# Edits to a minibinder against a Streptosporangiaceae uracil-DNA glycosylase

The target was a uracil-DNA glycosylase from Streptosporangiaceae, possibly a single domain of it. Its site spanned helices, strands and loops, mixing hydrophobic side chains with polar and charged ones.

Target sequence: MLRDPNICDACARLRLRRNREAATSLDLWIPHCEAFPDRVPDEIFLGGFDHRAAYPGDGGIRFAPREGAEDALRLYEERIGAV

Starting minibinder: NNDGRTEAEPMRDIANARAFYYMKKEDPEALRLIRKMSRSTKRQLLKHLKLELKLSKSKKDRRIFRKYIRILQ

The predicted pose of the binder on its target:
């Protein structure tokens, strides 16, 4: 079973900013969005939490599909087996 | 937004971050992710793990890092 789906890849709200304090390539880019202006929680961005559901501190702002992300969302749905 | 980097660069760094996240949780997903990595991405991850091993004082984390260093060599 795949445990690595990241719905944020298909989200219109996702932005990346350069981490000027990064020591390695692992933290060079910081994911952020309207729900989490400073940083998307690791559980969502790395751990596979599906942000169509509520997450503490999101202010009611959830996943919104970006235009042109139909293939990314389809791949995500196949990987999680959503029915 | 001035963060408009190309998707290829952020996705490579994100892939390494995901693998490291699952390594520390001792989740087999880490190995699945590593198998999909390019040679250059694996080399970067190996470099990072060697640094983490050098700096870490956690017995658990050091065991994990040694395991994945062996796998990536």
């Amino acid at each position: 079973m795949l445990r690595d789906p990241n719905i944020c890849d298909a989200c219109a709200r996702l932005r990346l900013r350069r981490n000027r304090e990064a020591a390695t390539s692992l933290d060079l880019w910081i994911p952020h969005c309207e729900a989490f202006p400073d940083r998307v929680p690791d559980e969502i961005f790395l751990g596979g939490f599906d942000h169509r559901a509520a997450y503490p501190g999101d202010g009611g702002i959830r996943f919104a599909p970006r235009e042109g992300a139909e293939d990314a969302l389809r791949l995500y749905e196949e990987r999680i087996g959503a029915v | 937004n001035n963060d408009g980097r190309t998707e290829a660069e952020p996705m490579r760094d994100i892939a390494n971050a995901r693998a490291f996240y699952y390594m520390k949780k001792e989740d087999p997903e880490a190995l699945r992710l590593i198998r999909k990595m390019s040679r250059s991405t694996k080399r970067q991850l190996l470099k990072h793990l060697k640094l983490e091993l050098k700096l870490s004082k956690s017995k658990k984390d050091r065991r994990i890092f040694r395991k994945y260093i062996r796998i990536l060599q």

All complexes were modeled, and the effects on binding were predicted from those models rather than measured. Each variant was compared with the reference, the best design up to that round.

## 1. p.Tyr21Val

The first edit replaced Tyr21, in binder helix 1, with valine. The starting design had no reliable docking position, so its contacts were unknown. The edit was predicted to weaken binding. The variant could not be placed either, although valine's low helix propensity may have contributed.

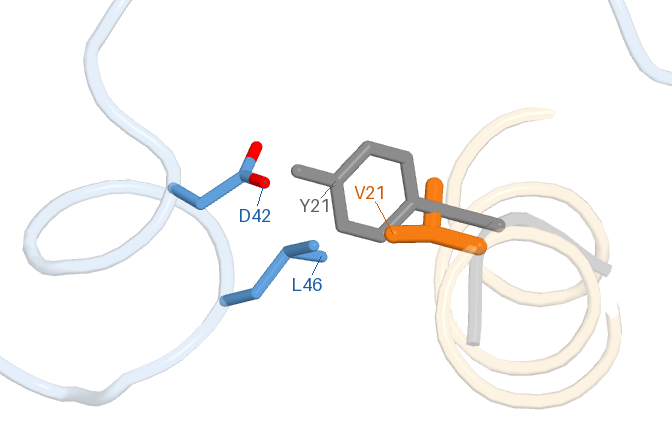
The p.Tyr21Val edit near target Asp42 and Leu46, with the old binder overlaid on the new pose (old side chain gray, new orange, target residues blue). Dashes in these pictures mark polar contacts in a single prediction; the text follows the consensus of the predictions, so the two can differ.

## 2. p.Arg18Pro

Binder Arg18, also in helix 1 and without known partners, became proline. Predicted binding weakened. Docking remained uncertain, but proline lacks a backbone amide hydrogen and probably disturbed the middle of the helix.

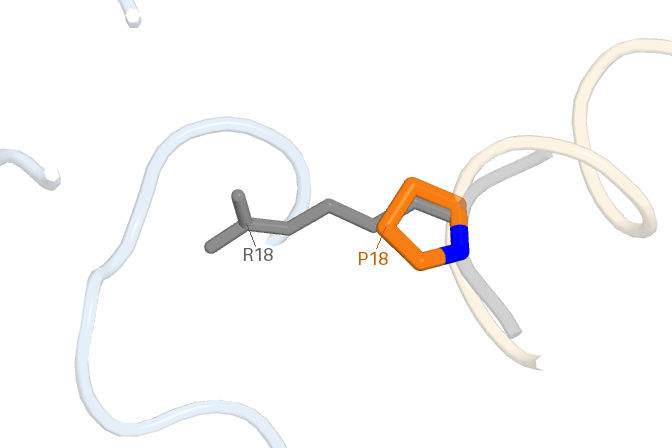
The p.Arg18Pro edit, with the old binder overlaid on the new pose and no target residue near enough to draw.

## 3. p.Tyr21Thr

Threonine replaced binder Tyr21, whose contacts were still undefined. The change was predicted to weaken binding. No dependable complex emerged to explain this, though threonine, like valine, is small, β-branched and poorly suited to helices.

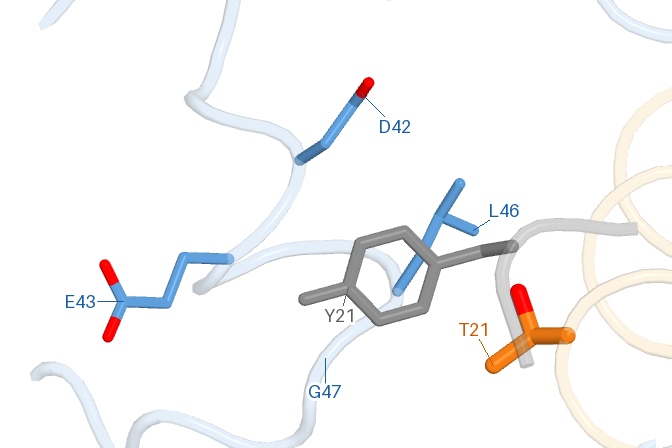
The p.Tyr21Thr edit beside target Asp42, Glu43, Leu46 and Gly47.

## 4. p.Pro10Thr and p.Ile14Trp

Two helix 1 residues with no established contacts changed together, Pro10 to threonine and Ile14 to tryptophan. Predicted binding stayed about the same, and the starting design remained the reference. The binder's placement was unresolved, and the two effects could not be separated.

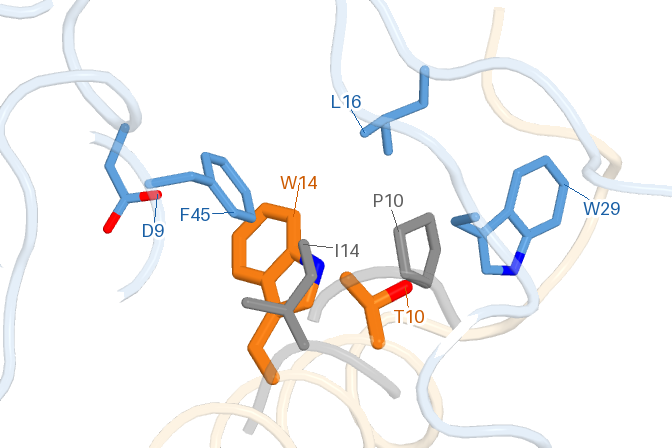
The p.Pro10Thr and p.Ile14Trp edits with target Asp9, Leu16, Trp29 and Phe45.

## 5. p.Gln44Thr

In binder helix 3, Gln44, with no assignable partner, was shortened to threonine. This was predicted to strengthen binding, and the variant became the reference. The binder now docked in a defined position, with Thr44 just grazing target Ser25. So slight a contact explained little, although a shorter side chain may have let helix 3 approach that target loop.

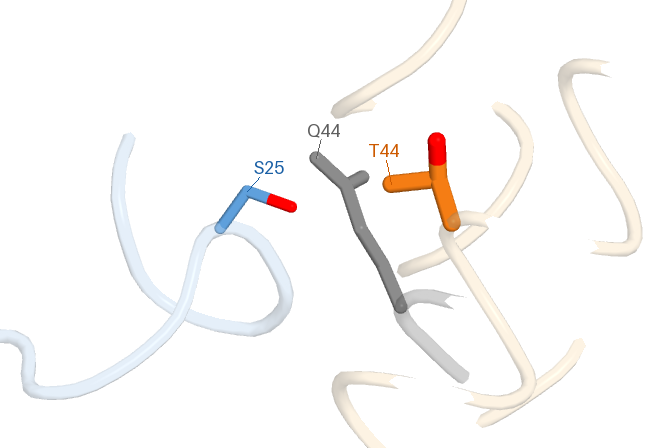
The p.Gln44Thr edit next to target Ser25.

## 6. p.His48Asp

Aspartate replaced His48 in helix 3, which lay against target Thr24, Ser25 and Leu26 and hydrogen-bonded to Ser25. The edit was predicted to strengthen binding greatly and was carried forward. Asp48 kept the same contacts, while elsewhere binder Lys36 no longer sat near the like-charged target Arg79. A compact carboxylate was plausibly a better acceptor for the loop's hydroxyl and amide groups.

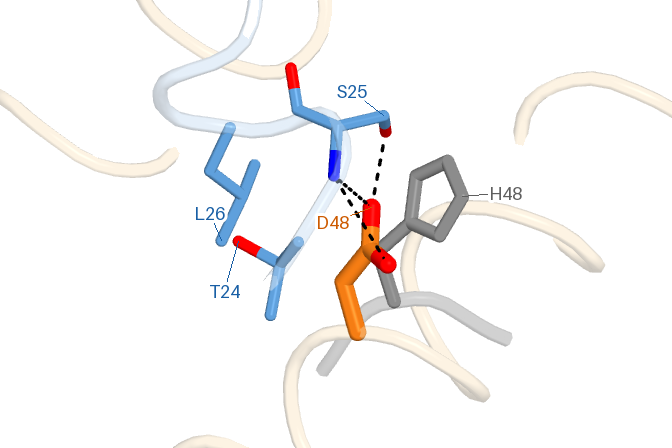
The p.His48Asp edit against target Thr24, Ser25 and Leu26.

## 7. p.Tyr21Phe

Binder Tyr21, now resting against target Asp42, Leu46 and Gly47, lost its hydroxyl to become phenylalanine. Predicted binding was essentially unchanged, so tyrosine stayed. Phe21 met the same residues, suggesting that the ring mattered more than the hydroxyl. Elsewhere, binder Met11 gained contact with target Leu2 and binder Asp13 with Ser25 and Leu28, while binder Asp48 lost Leu26.

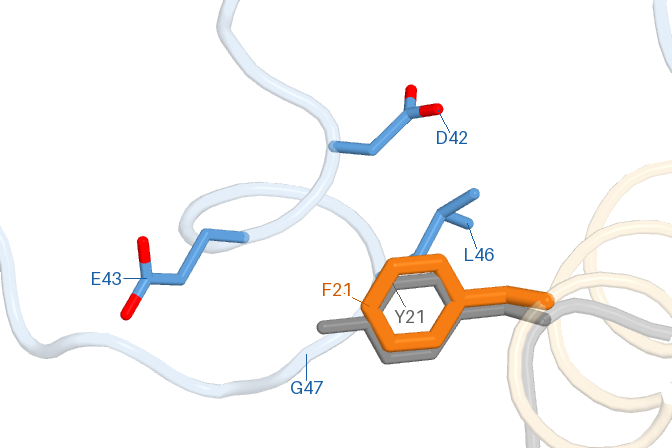
The p.Tyr21Phe edit with target Asp42, Glu43, Leu46 and Gly47.

## 8. p.Tyr21Thr

Threonine again replaced binder Tyr21, this time in a reference where the ring covered target Asp42, Leu46 and Gly47. Binding was predicted to weaken sharply. The binder lost its defined placement, probably because threonine was too short to cover that surface.

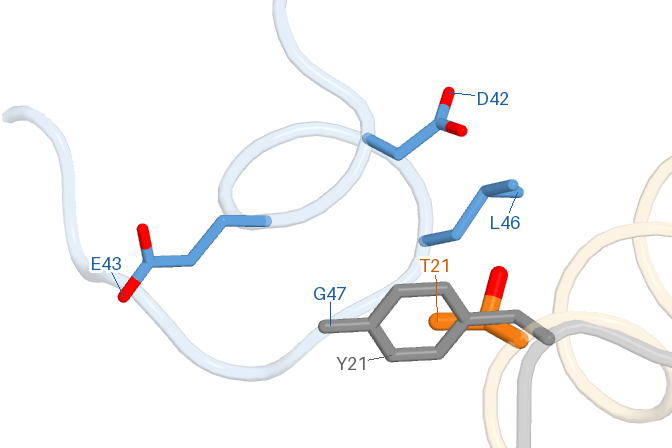
The p.Tyr21Thr variant overlaid on the earlier design's pose, with target Asp42, Glu43, Leu46 and Gly47.

## 9. p.Asn16Trp

Asn16 in helix 1, which only brushed target Leu26, became tryptophan. A large weakening of binding was predicted. The variant could not be docked reliably, and one possible reason was a lack of room for an indole beside the target loop.

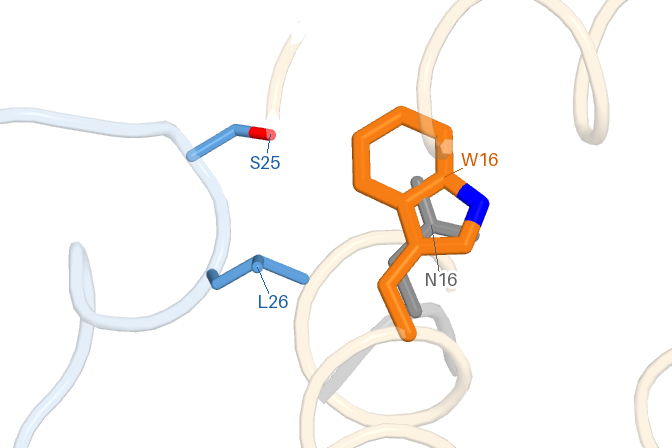
The p.Asn16Trp edit near target Ser25 and Leu26.

## 10. p.Tyr21Lys

Lysine took the place of binder Tyr21, the ring that contacted target Asp42, Leu46 and Gly47. The edit was predicted to weaken binding severely, and docking again became uncertain. Despite the acidic target residues nearby, a flexible positive side chain apparently could not substitute for a flat aromatic one.

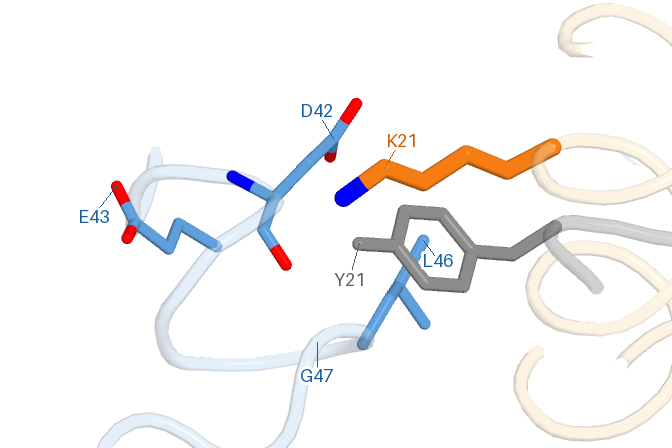
The p.Tyr21Lys edit beside target Asp42, Glu43, Leu46 and Gly47.

## 11. p.Arg32Phe

Arg32 in binder helix 2, which had no consistent target partner, became phenylalanine. Predicted binding hardly moved, and the reference stood. Phe32 only skimmed target Asp4, and binder Lys36 again approached target Arg79. The ring seemed to find little hydrophobic surface there.

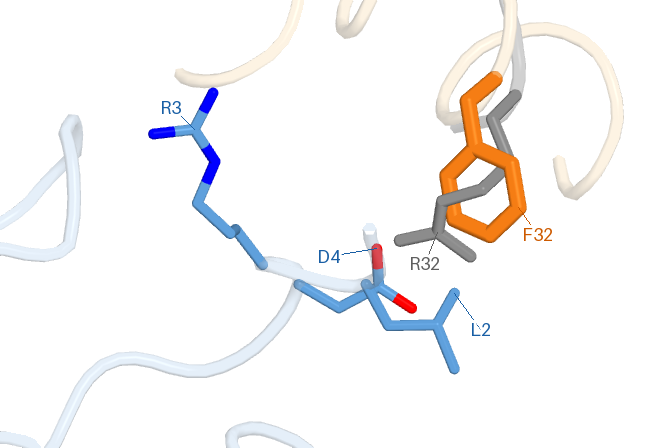
The p.Arg32Phe edit with target Leu2, Arg3 and Asp4.

## 12. p.Arg5Tyr and p.Pro10Ile

Binder Arg5, a loop residue in marginal contact with target Leu16, became tyrosine, and Pro10, which leaned on target Trp29 from helix 1, became isoleucine. The pair was predicted to strengthen binding, and both edits entered the reference. Tyr5 lay against target Arg18, Leu28 and Trp29, Ile10 kept the Trp29 contact, and binder Asp3 gained a salt bridge to target Arg20. Fuller packing around Trp29 was a likely cause, but neither edit was tested alone.

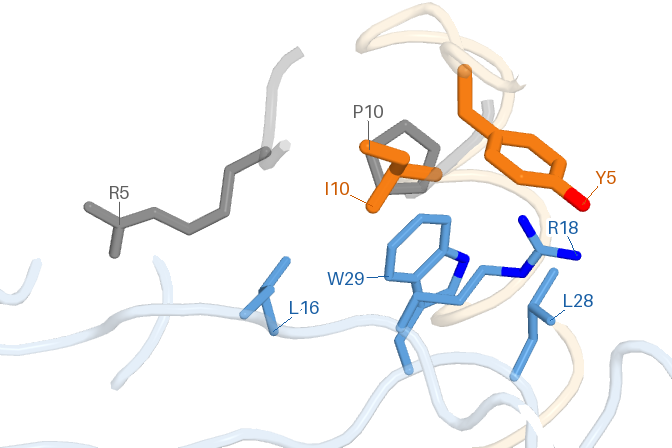
The p.Arg5Tyr and p.Pro10Ile edits with target Leu16, Arg18, Leu28 and Trp29, the old binder overlaid on the new pose.

## 13. p.Leu51Thr

Leu51 in helix 3, in contact with target Thr24, became threonine. The predicted effect on binding was neutral, and leucine was retained. Thr51 still reached Thr24, suggesting that this contact did not need a large hydrophobic group.

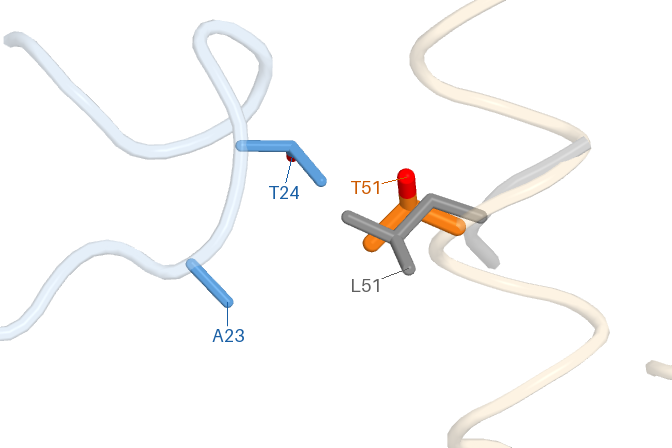
The p.Leu51Thr edit near target Ala23 and Thr24.

## 14. p.Glu29Lys

This edit reversed the charge of Glu29 in helix 2, which lightly touched target Asp4. Binding was predicted to weaken markedly. The binder docked differently, and Lys29 had no stable partner. The old contact did not explain the loss, though another positive charge on an already basic helix may have been unfavorable.

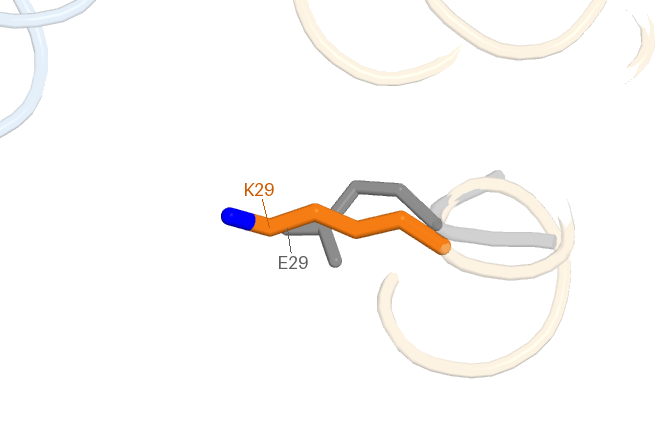
The p.Glu29Lys edit, with the old binder overlaid on the new pose and no target residue within drawing range.

## 15. p.Arg32Trp

Tryptophan replaced binder Arg32, which now formed a salt bridge with target Asp4 while lying near target Arg79. Little change in binding was predicted, so arginine stayed. Trp32 made no lasting contact, and binder Lys36 also lost its salt bridge to Asp4. Relief of repulsion from Arg79 may have offset the lost attraction.

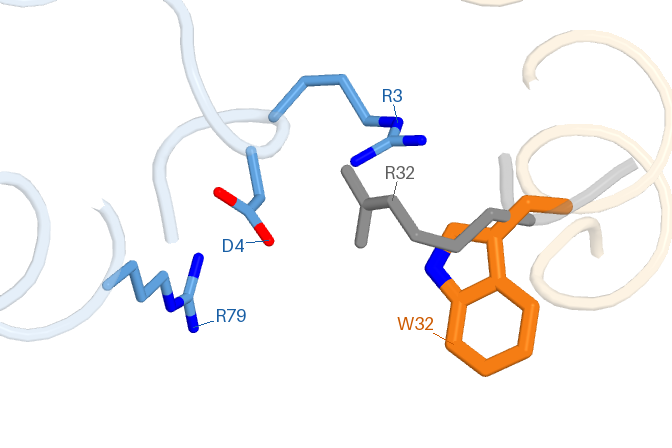
The p.Arg32Trp edit with target Arg3, Asp4 and Arg79.

## 16. p.Phe20Gly

Phe20 in helix 1, which sat against target Leu26, was reduced to glycine. This was predicted to weaken binding greatly. The binder shifted to another position, where Gly20 scarcely reached target Leu2. Lost hydrophobic packing and a more flexible helix probably both contributed.

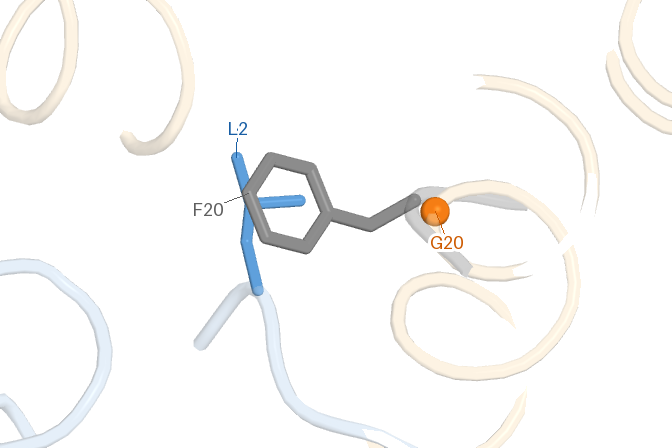
The p.Phe20Gly edit near target Leu2, with the old binder overlaid on the new pose.

## 17. p.Arg18Gln

Glutamine replaced binder Arg18, which touched target Asn6 and Leu46, formed a salt bridge with Asp9 and hydrogen-bonded to the Phe45 backbone. The edit was predicted to strengthen binding and was kept. Gln18 contacted target Arg3, Asp4 and Leu46 and hydrogen-bonded to the Asp4 backbone. Binder Ile14 and Ala15 gained packing against target Arg3, as did binder Ala17 against Leu46, although binder Asp3 lost its bridge to target Arg20. A shorter, neutral residue that, unlike proline, suited the helix may have let it settle closer to the positive Arg3.

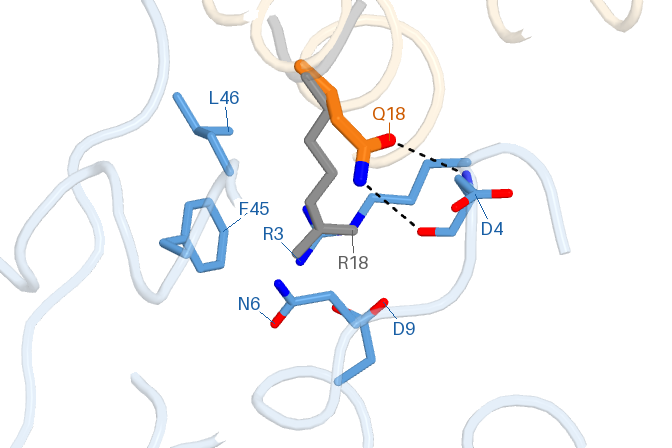
The p.Arg18Gln edit among target Arg3, Asp4, Asn6, Asp9, Phe45 and Leu46.

## The best design and the target's preferences

The best design combined p.Arg5Tyr, p.Pro10Ile, p.Arg18Gln, p.Gln44Thr and p.His48Asp. Its interface was modeled with confidence, and it was predicted to bind far more strongly than the starting design.

Final sequence: NNDGYTEAEIMRDIANAQAFYYMKKEDPEALRLIRKMSRSTKRTLLKDLKLELKLSKSKKDRRIFRKYIRILQ

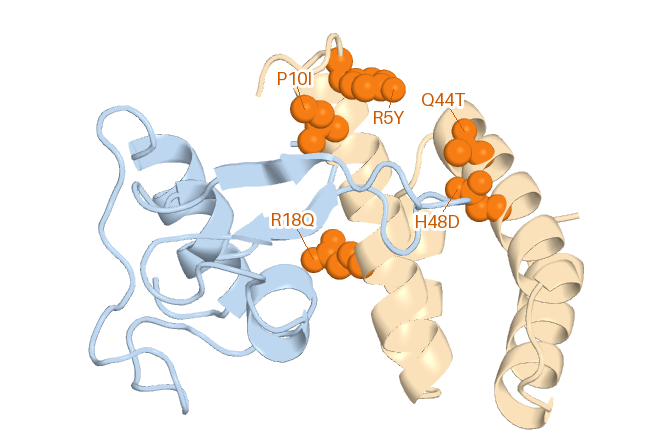
The final complex, with the target pale blue, the binder pale orange and side chains that differ from the start as orange spheres.

Helix 1 carried most of the modeled interface. The predictions favored aromatic rings at binder positions 20 and 21: phenylalanine against target Leu26, and tyrosine or phenylalanine against Asp42, Leu46 and Gly47. They also favored neutral glutamine at position 18, and binder Tyr5 and Ile10 as a pair, which joined Asp13 and Ile14 around target Trp29.

On helix 3, the predictions favored short polar side chains facing the target's Thr24–Leu26 loop, namely threonine at position 44 and especially a hydrogen-bonding aspartate at 48. On helix 2 they preferred glutamate to lysine at position 29, which formed a salt bridge with target Arg79 in the final model. Binder positions 32 and 51 tolerated the substitutions tried.

The predictions argued against tryptophan at binder position 16, proline at 18, glycine at 20, β-branched residues or lysine at 21, and charge reversal at 29.